Antibody mutations against a GntR-type helix-turn-helix domain

An arginine on one of the target's helices stood out at this site, facing an aspartate, a tyrosine and a lysine of the starting antibody Fv. The target was an HTH gntR-type domain-containing protein from Catellatospora, possibly just one domain of it. The structures and all effects on binding came from a prediction model, so they were presumably sensible estimates but were never measured.

Target sequence: MPISPPYAANIIADIRRQIAAGELKSGDQLPSLPALREHYGCSLGSVRNALDRLKASGELTSHQGIGYFVP

Starting design: VH: QVQLVQSGAEVKKPGSSVKVSCKASGYTFTNYDIHWVRQAPGQGLEWIGWIVLKSGLKEYNEKFKGKATITADESTNTAYMELSSLRSEDTAVYYCARATWDGELEYWGQGTLVTVSS VL: DIQMTQSPSTLSASVGDRVTITCRSSQSLTDSDGINYLEWYQQKPGKAPKLLIYKGSSLQSGVPARFSGSGSGTEFTLTISSLQPDDFATYYCFQSQFKGQTFGQGTKVEVK

H: and L: mark the antibody's heavy and light chains, and residues without a prefix belong to the target. Numbering is sequential along each chain.

That arginine, Arg48, began in a salt bridge with H:Asp102. H:Trp101 packed against Pro31, Ser32, Leu33, Leu51 and the strand from Ile66 to Tyr68, while CDR-H2 lay along Pro34, Ala35 and Glu38. Each trial was built on and compared with the template, meaning the best design so far.

Trial 1 put glutamate in place of H:Asp33, which hydrogen-bonded to Ser32, and isoleucine in place of L:Ser32, which hydrogen-bonded to Asn49. Predicted binding was reduced. The glutamate kept its bond, whereas the isoleucine, having no hydroxyl, packed on Ile3 instead. Either the longer acid or the lost polar contact could have been responsible.

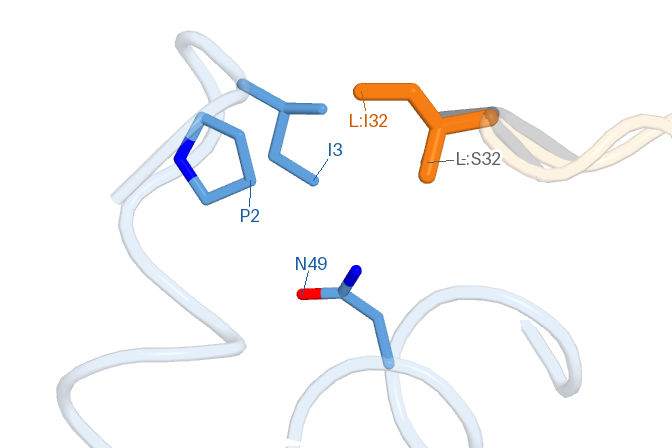
Isoleucine in place of L:Ser32 near Pro2, Ile3 and Asn49, with the old side chain gray, the new one orange and target residues blue. These views use one predicted model apiece and draw its polar contacts as dashes; the text goes by what most predictions agree on, which may be fewer bonds.

Trial 2 tested arginine in place of H:Glu59, which formed a salt bridge with Arg37 but also lay against the like-charged Glu38. The modelled interaction got stronger, and this design became the template. The arginine formed a salt bridge with Glu38. Both charges could find a partner here, but the positive one probably did better because it also removed a repulsion.

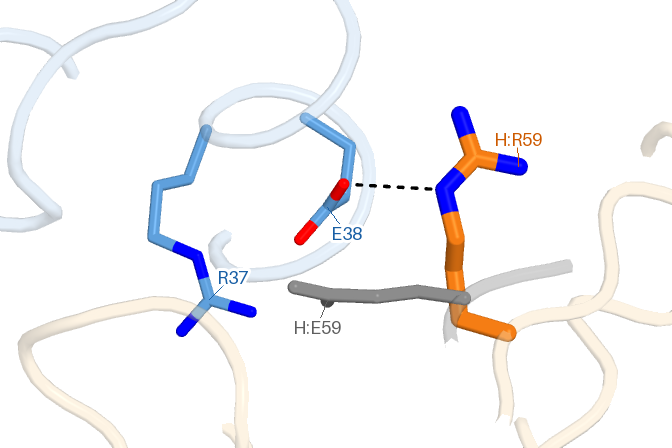
Arginine in place of H:Glu59, with Arg37 and Glu38.

In trial 3, phenylalanine went in place of L:Gln97, which packed on Ser43 and hydrogen-bonded to the backbone of Leu44. The mutation was predicted to be neutral and was not kept. The ring packed on Leu44 and the residue's backbone bonded to Arg37, perhaps offsetting the lost hydrogen bonds.

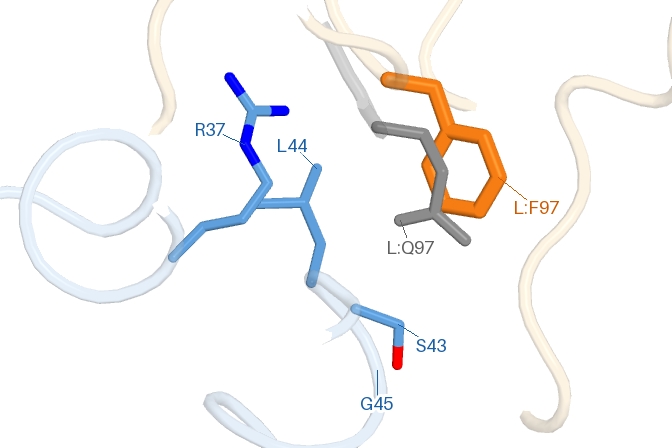
Phenylalanine in place of L:Gln97, with Arg37, Ser43, Leu44 and Gly45.

Trial 4 again used phenylalanine in place of L:Gln97, beside Ser43 and Leu44, together with glutamate in place of H:Arg59, the partner of Glu38. This pair was predicted to diminish binding. The phenylalanine packed on Ser43 and Leu44, and the glutamate regained Arg37 along with its unfavorable neighbor Glu38. Since phenylalanine alone had made little difference, the charge reversal was the likely cause.

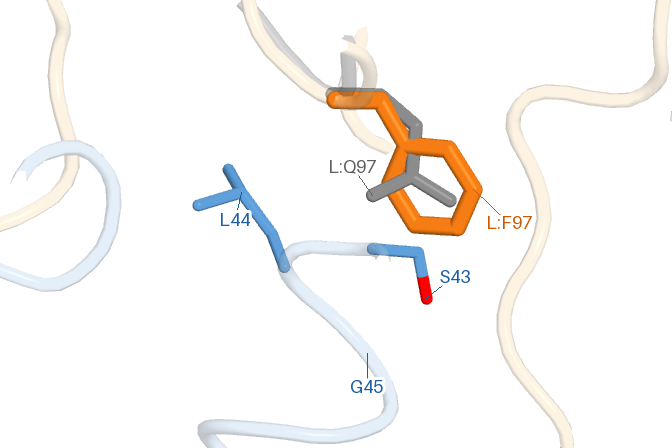
Phenylalanine in place of L:Gln97, with Ser43, Leu44 and Gly45.

Trial 5 introduced proline in place of H:Lys54, which packed on Gln29 and hydrogen-bonded to it. The modelled interaction got weaker. Proline made no lasting contact with the target, presumably because it lacks lysine's reach and hydrogen-bond donor. It may also have constrained the loop.

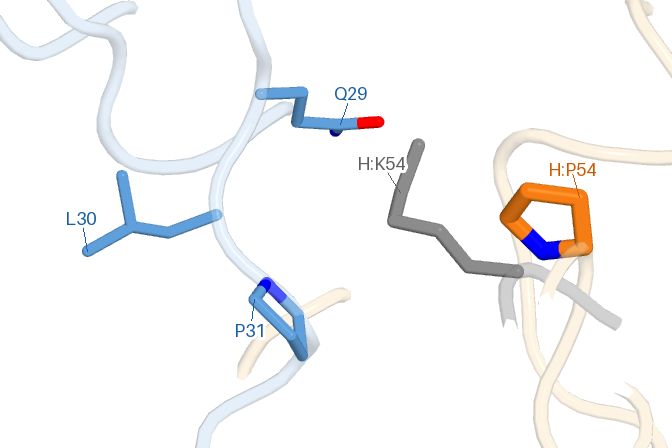
Proline in place of H:Lys54, with Gln29, Leu30 and Pro31.

Trial 6 placed glutamine in place of L:Lys55, whose positive charge sat near Arg48. Predicted binding was essentially unchanged, and the lysine stayed. Glutamine only grazed Arg48, and the lack of any gain suggested that the repulsion had cost little.

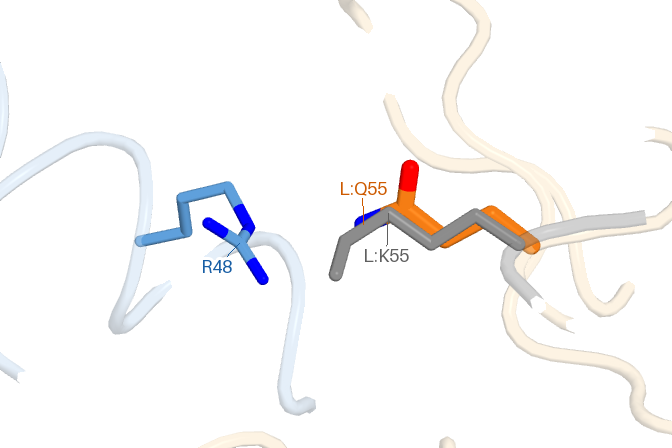
Glutamine in place of L:Lys55, with Arg48.

Trial 7 combined arginine in place of H:Trp50, which packed on Pro34, Ala35 and Glu38, with alanine in place of H:Leu57, which rested on Glu38. The combination was predicted to be severely deleterious. The model could no longer place the antibody with confidence, so new contacts could not be read. Removing two hydrophobic side chains from one helix face was a plausible cause, though their shares were unknown.

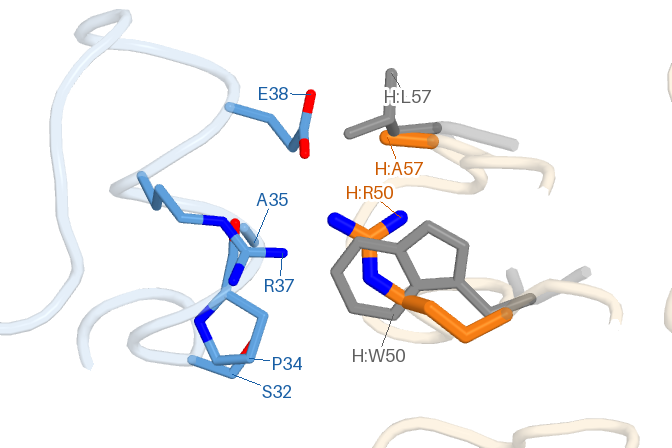
Arginine in place of H:Trp50 and alanine in place of H:Leu57, with Ser32, Pro34, Ala35, Arg37 and Glu38.

Trial 8 tried histidine in place of L:Tyr54, a framework residue with no consistent target contact. This was predicted to be neutral, and the template stood. Histidine likewise made no steady contact, as might be expected at the margin of an interface.

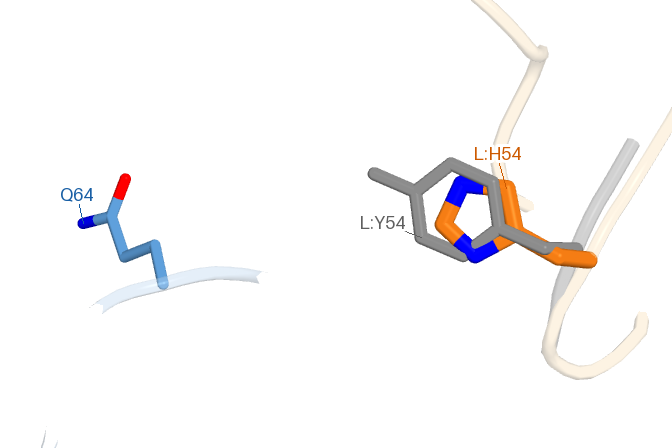
Histidine in place of L:Tyr54, with Gln64.

Trial 9 brought alanine in place of H:Gly103, which brushed Pro34, and serine in place of L:Gln101, which lightly touched Pro34 and Arg37. Predicted binding was sharply reduced. No reliable arrangement of the complex emerged. The faint original contacts did not explain so large a loss, although glycine can permit tight fits and backbone shapes that even alanine cannot.

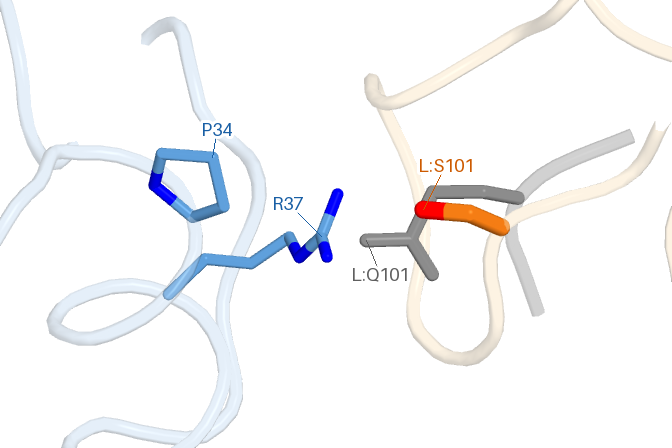
Serine in place of L:Gln101, with Pro34 and Arg37.

Trial 10 paired tryptophan in place of L:Tyr54, which had no steady contact, with tyrosine in place of L:Gln101, at the edge of Pro34 and Arg37. Together they were predicted to boost binding, and both entered the template. L:Tyr101 hydrogen-bonded to Arg37, while L:Trp54 merely skimmed Gln64. Elsewhere, H:Lys54 gained packing on Leu30 and Pro31, and L:Ile35 on Arg48, though L:Gln97 lost its bonds to Leu44. The bond to Arg37 offered a likely explanation, but this trial did not separate the mutations.

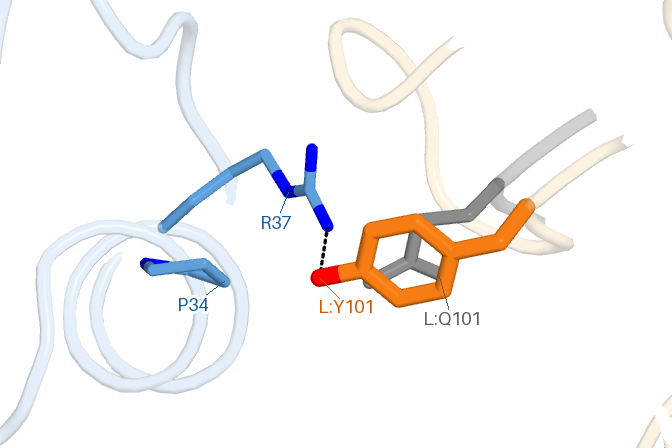
Tyrosine in place of L:Gln101, with Pro34 and Arg37.

In trial 11, serine went in place of H:Trp50, which covered Pro34 and Ala35, and threonine in place of L:Tyr101, the hydrogen-bond partner of Arg37. The modelled interaction got much weaker. Threonine still bonded to Arg37, but serine lost steady contact with the target, and H:Lys54 left Leu30 and Pro31. That pattern pointed toward the missing tryptophan ring without proving it.

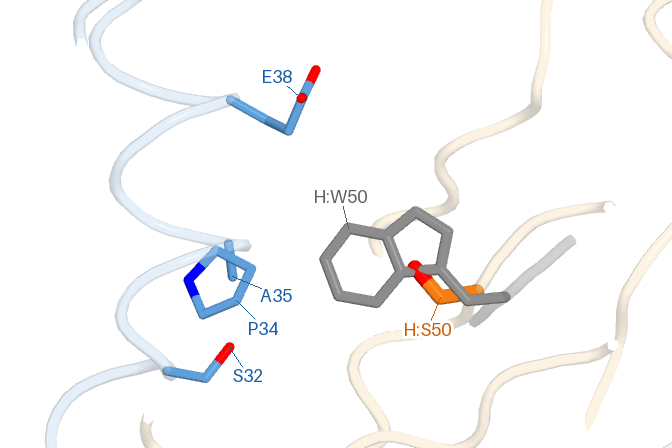
Serine in place of H:Trp50, with Ser32, Pro34, Ala35 and Glu38.

Trial 12 examined glutamate in place of H:Asp33 on its own, at the hydrogen bond to Ser32. It was predicted to diminish binding greatly. The bond survived, but H:Lys54 no longer packed on Gln29, nor L:Tyr37 on Leu33. With the charge unchanged, the extra methylene probably disturbed a closely spaced fit, which may also have contributed in trial 1.

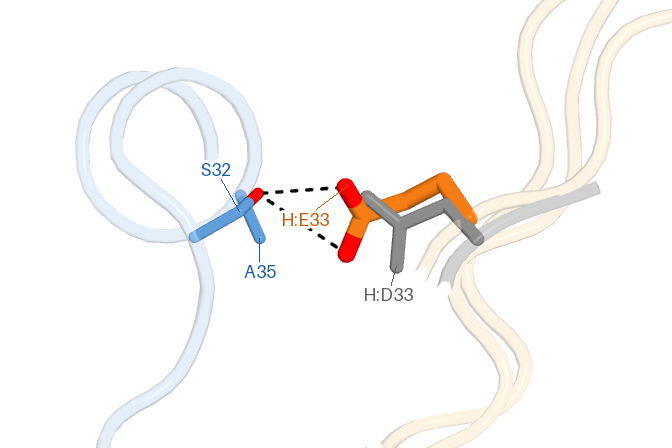
Glutamate in place of H:Asp33, with Ser32 and Ala35.

Trial 13 put glutamate in place of L:Tyr101, which hydrogen-bonded to Arg37. Predicted binding was about unchanged, so tyrosine remained. Glutamate formed a salt bridge with Arg37, while H:Lys54 lost its packing on Leu30 and Pro31. An acid and a hydroxyl-bearing ring appeared to serve this arginine about equally well.

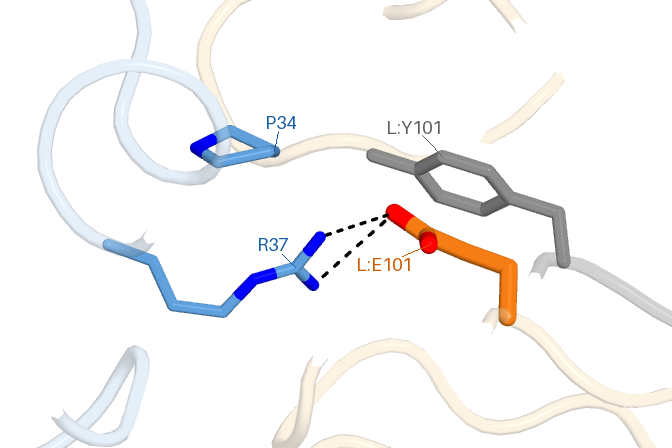
Glutamate in place of L:Tyr101, with Pro34 and Arg37.

Trial 14 tested isoleucine in place of H:Gly103, which made only glancing contact with Pro34. The mutation was predicted to be strongly deleterious. Isoleucine did pack on Pro34, but L:Tyr37 lost contact with Leu33. Alongside the alanine in trial 9, this suggested that CDR-H3 needed glycine's small size or backbone freedom here.

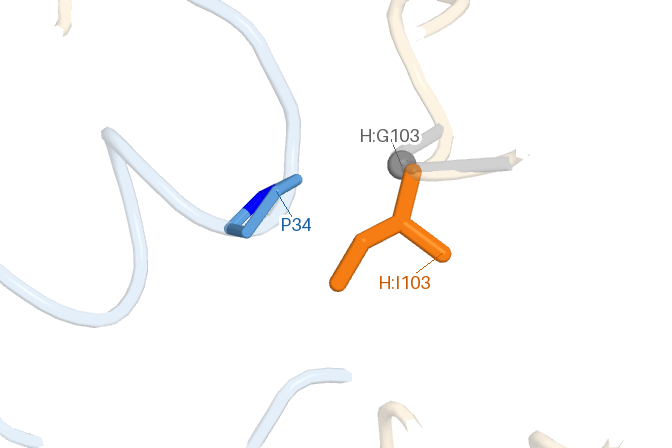
Isoleucine in place of H:Gly103, with Pro34.

Trial 15 used serine in place of L:Asp31, which barely reached Gly45, and tyrosine in place of L:Trp54, which skimmed Gln64. Predicted binding was improved, and both mutations passed into the template. L:Ser31 hydrogen-bonded to the backbone of Gly45, L:Ser32 gained a bond to the backbone of Ser46, and L:Asp33 packed on Arg48. The restored tyrosine stayed as marginal as the tryptophan. A small hydroxyl group may have let CDR-L1 settle closer to this helix, although serine was not tested alone.

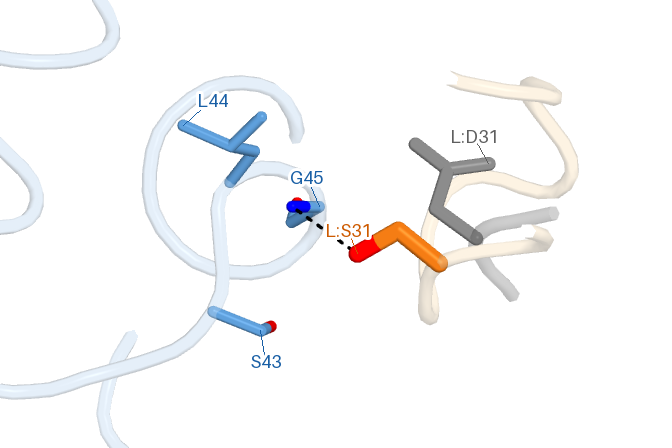
Serine in place of L:Asp31, with Ser43, Leu44 and Gly45.

Trial 16 combined aspartate in place of L:Ser31, bonded to the Gly45 backbone, with asparagine in place of L:Tyr37, which packed on Leu33 and Leu44 and hydrogen-bonded to Arg48. The modelled interaction got weaker. Aspartate bonded to the backbones of Leu44 and Gly45, and asparagine kept the bond to Arg48 but not the leucine packing. The salt bridge from H:Asp102 to Arg48 and the CDR-L1 contacts gained by L:Ser32 and L:Asp33 also disappeared. Either mutation could have contributed.

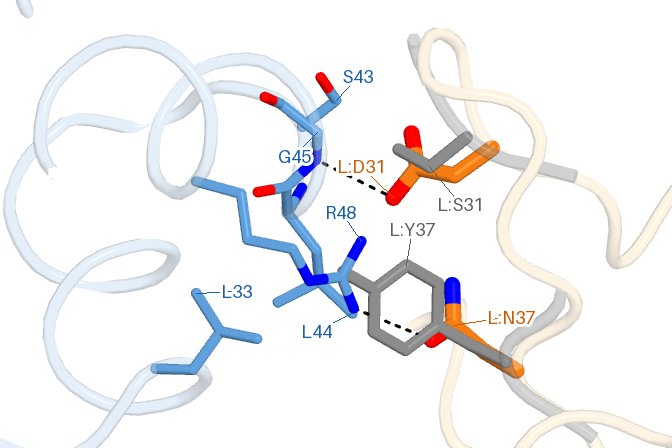
Aspartate in place of L:Ser31 and asparagine in place of L:Tyr37, with Leu33, Ser43, Leu44, Gly45 and Arg48.

Trial 17 introduced asparagine in place of L:Ser32, which hydrogen-bonded to Ser43 and the Ser46 backbone, and tyrosine in place of L:Ser96, whose backbone bonded to Arg37. The pair was predicted to be neutral and was not carried forward. Asparagine kept the serine's bonds and also reached Gly45 and the Ser46 side chain. Tyrosine preserved the backbone bond, which needs no particular side chain. Retaining the existing bonds may have mattered more than adding contacts.

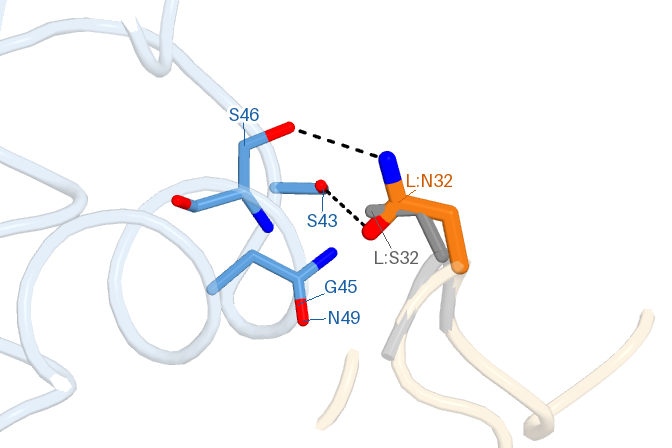
Asparagine in place of L:Ser32, with Ser43, Gly45, Ser46 and Asn49.

Trial 18 put phenylalanine in place of H:Trp50, which packed on Pro34, and glutamine in place of L:Asp33, which packed on Gly45 and Arg48 and formed a salt bridge with the latter. Predicted binding was greatly reduced. Phenylalanine packed on Pro34 and Glu38, while glutamine shifted to hydrogen-bond with Asp52 and the Asn49 backbone. The lost salt bridge, the smaller ring or both could have accounted for the drop.

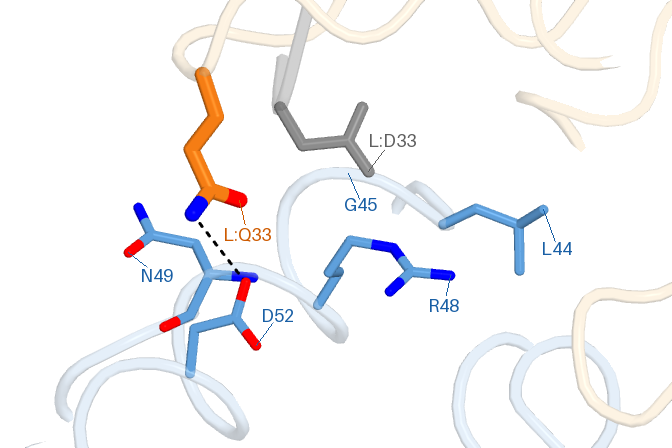
Glutamine in place of L:Asp33, with Leu44, Gly45, Arg48, Asn49 and Asp52.

The best design was the template from trial 15. It carried arginine in place of H:Glu59, serine in place of L:Asp31 and tyrosine in place of L:Gln101. Its interface was modelled with confidence, and its predicted binding was greatly improved over the start.

Final design: VH: QVQLVQSGAEVKKPGSSVKVSCKASGYTFTNYDIHWVRQAPGQGLEWIGWIVLKSGLKRYNEKFKGKATITADESTNTAYMELSSLRSEDTAVYYCARATWDGELEYWGQGTLVTVSS VL: DIQMTQSPSTLSASVGDRVTITCRSSQSLTSSDGINYLEWYQQKPGKAPKLLIYKGSSLQSGVPARFSGSGSGTEFTLTISSLQPDDFATYYCFQSQFKGYTFGQGTKVEVK

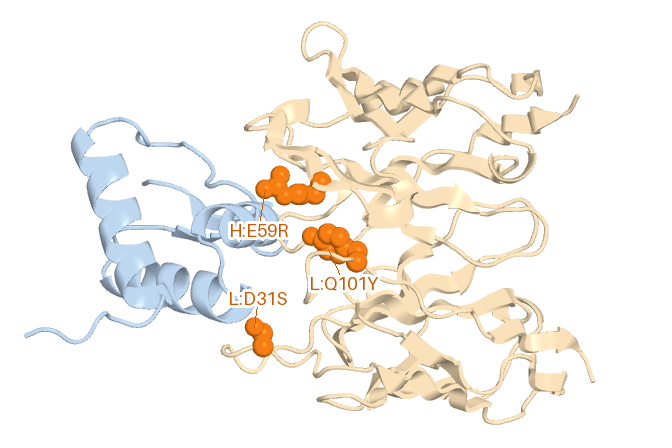
The whole final complex, with the target pale blue, the binder pale orange and side chains that differ from the start as orange spheres.

Overall, the predictions favored a binder with aromatic packing around Leu33 and Pro34 and well-matched polar partners nearby. H:Trp101 made the broadest contact, though it was never varied. Every design lacking H:Trp50 on Pro34 fared far worse, always with a second mutation present. Glu38 favored arginine over glutamate at H:59, and Arg37 accepted tyrosine or glutamate at L:101. Arg48 was held by H:Asp102, L:Asp33 and L:Tyr37, and the stretch from Ser43 to Ser46 suited small polar residues at L:31 and L:32. There was more latitude at L:54, L:55, L:96 and L:97.

The predictions argued most clearly against lengthening H:Asp33, adding bulk at H:Gly103, putting proline in place of H:Lys54 and setting an acid at H:59 beside Glu38. Less certainly, they favored keeping the tryptophan on Pro34 and the acids and tyrosine around Arg48.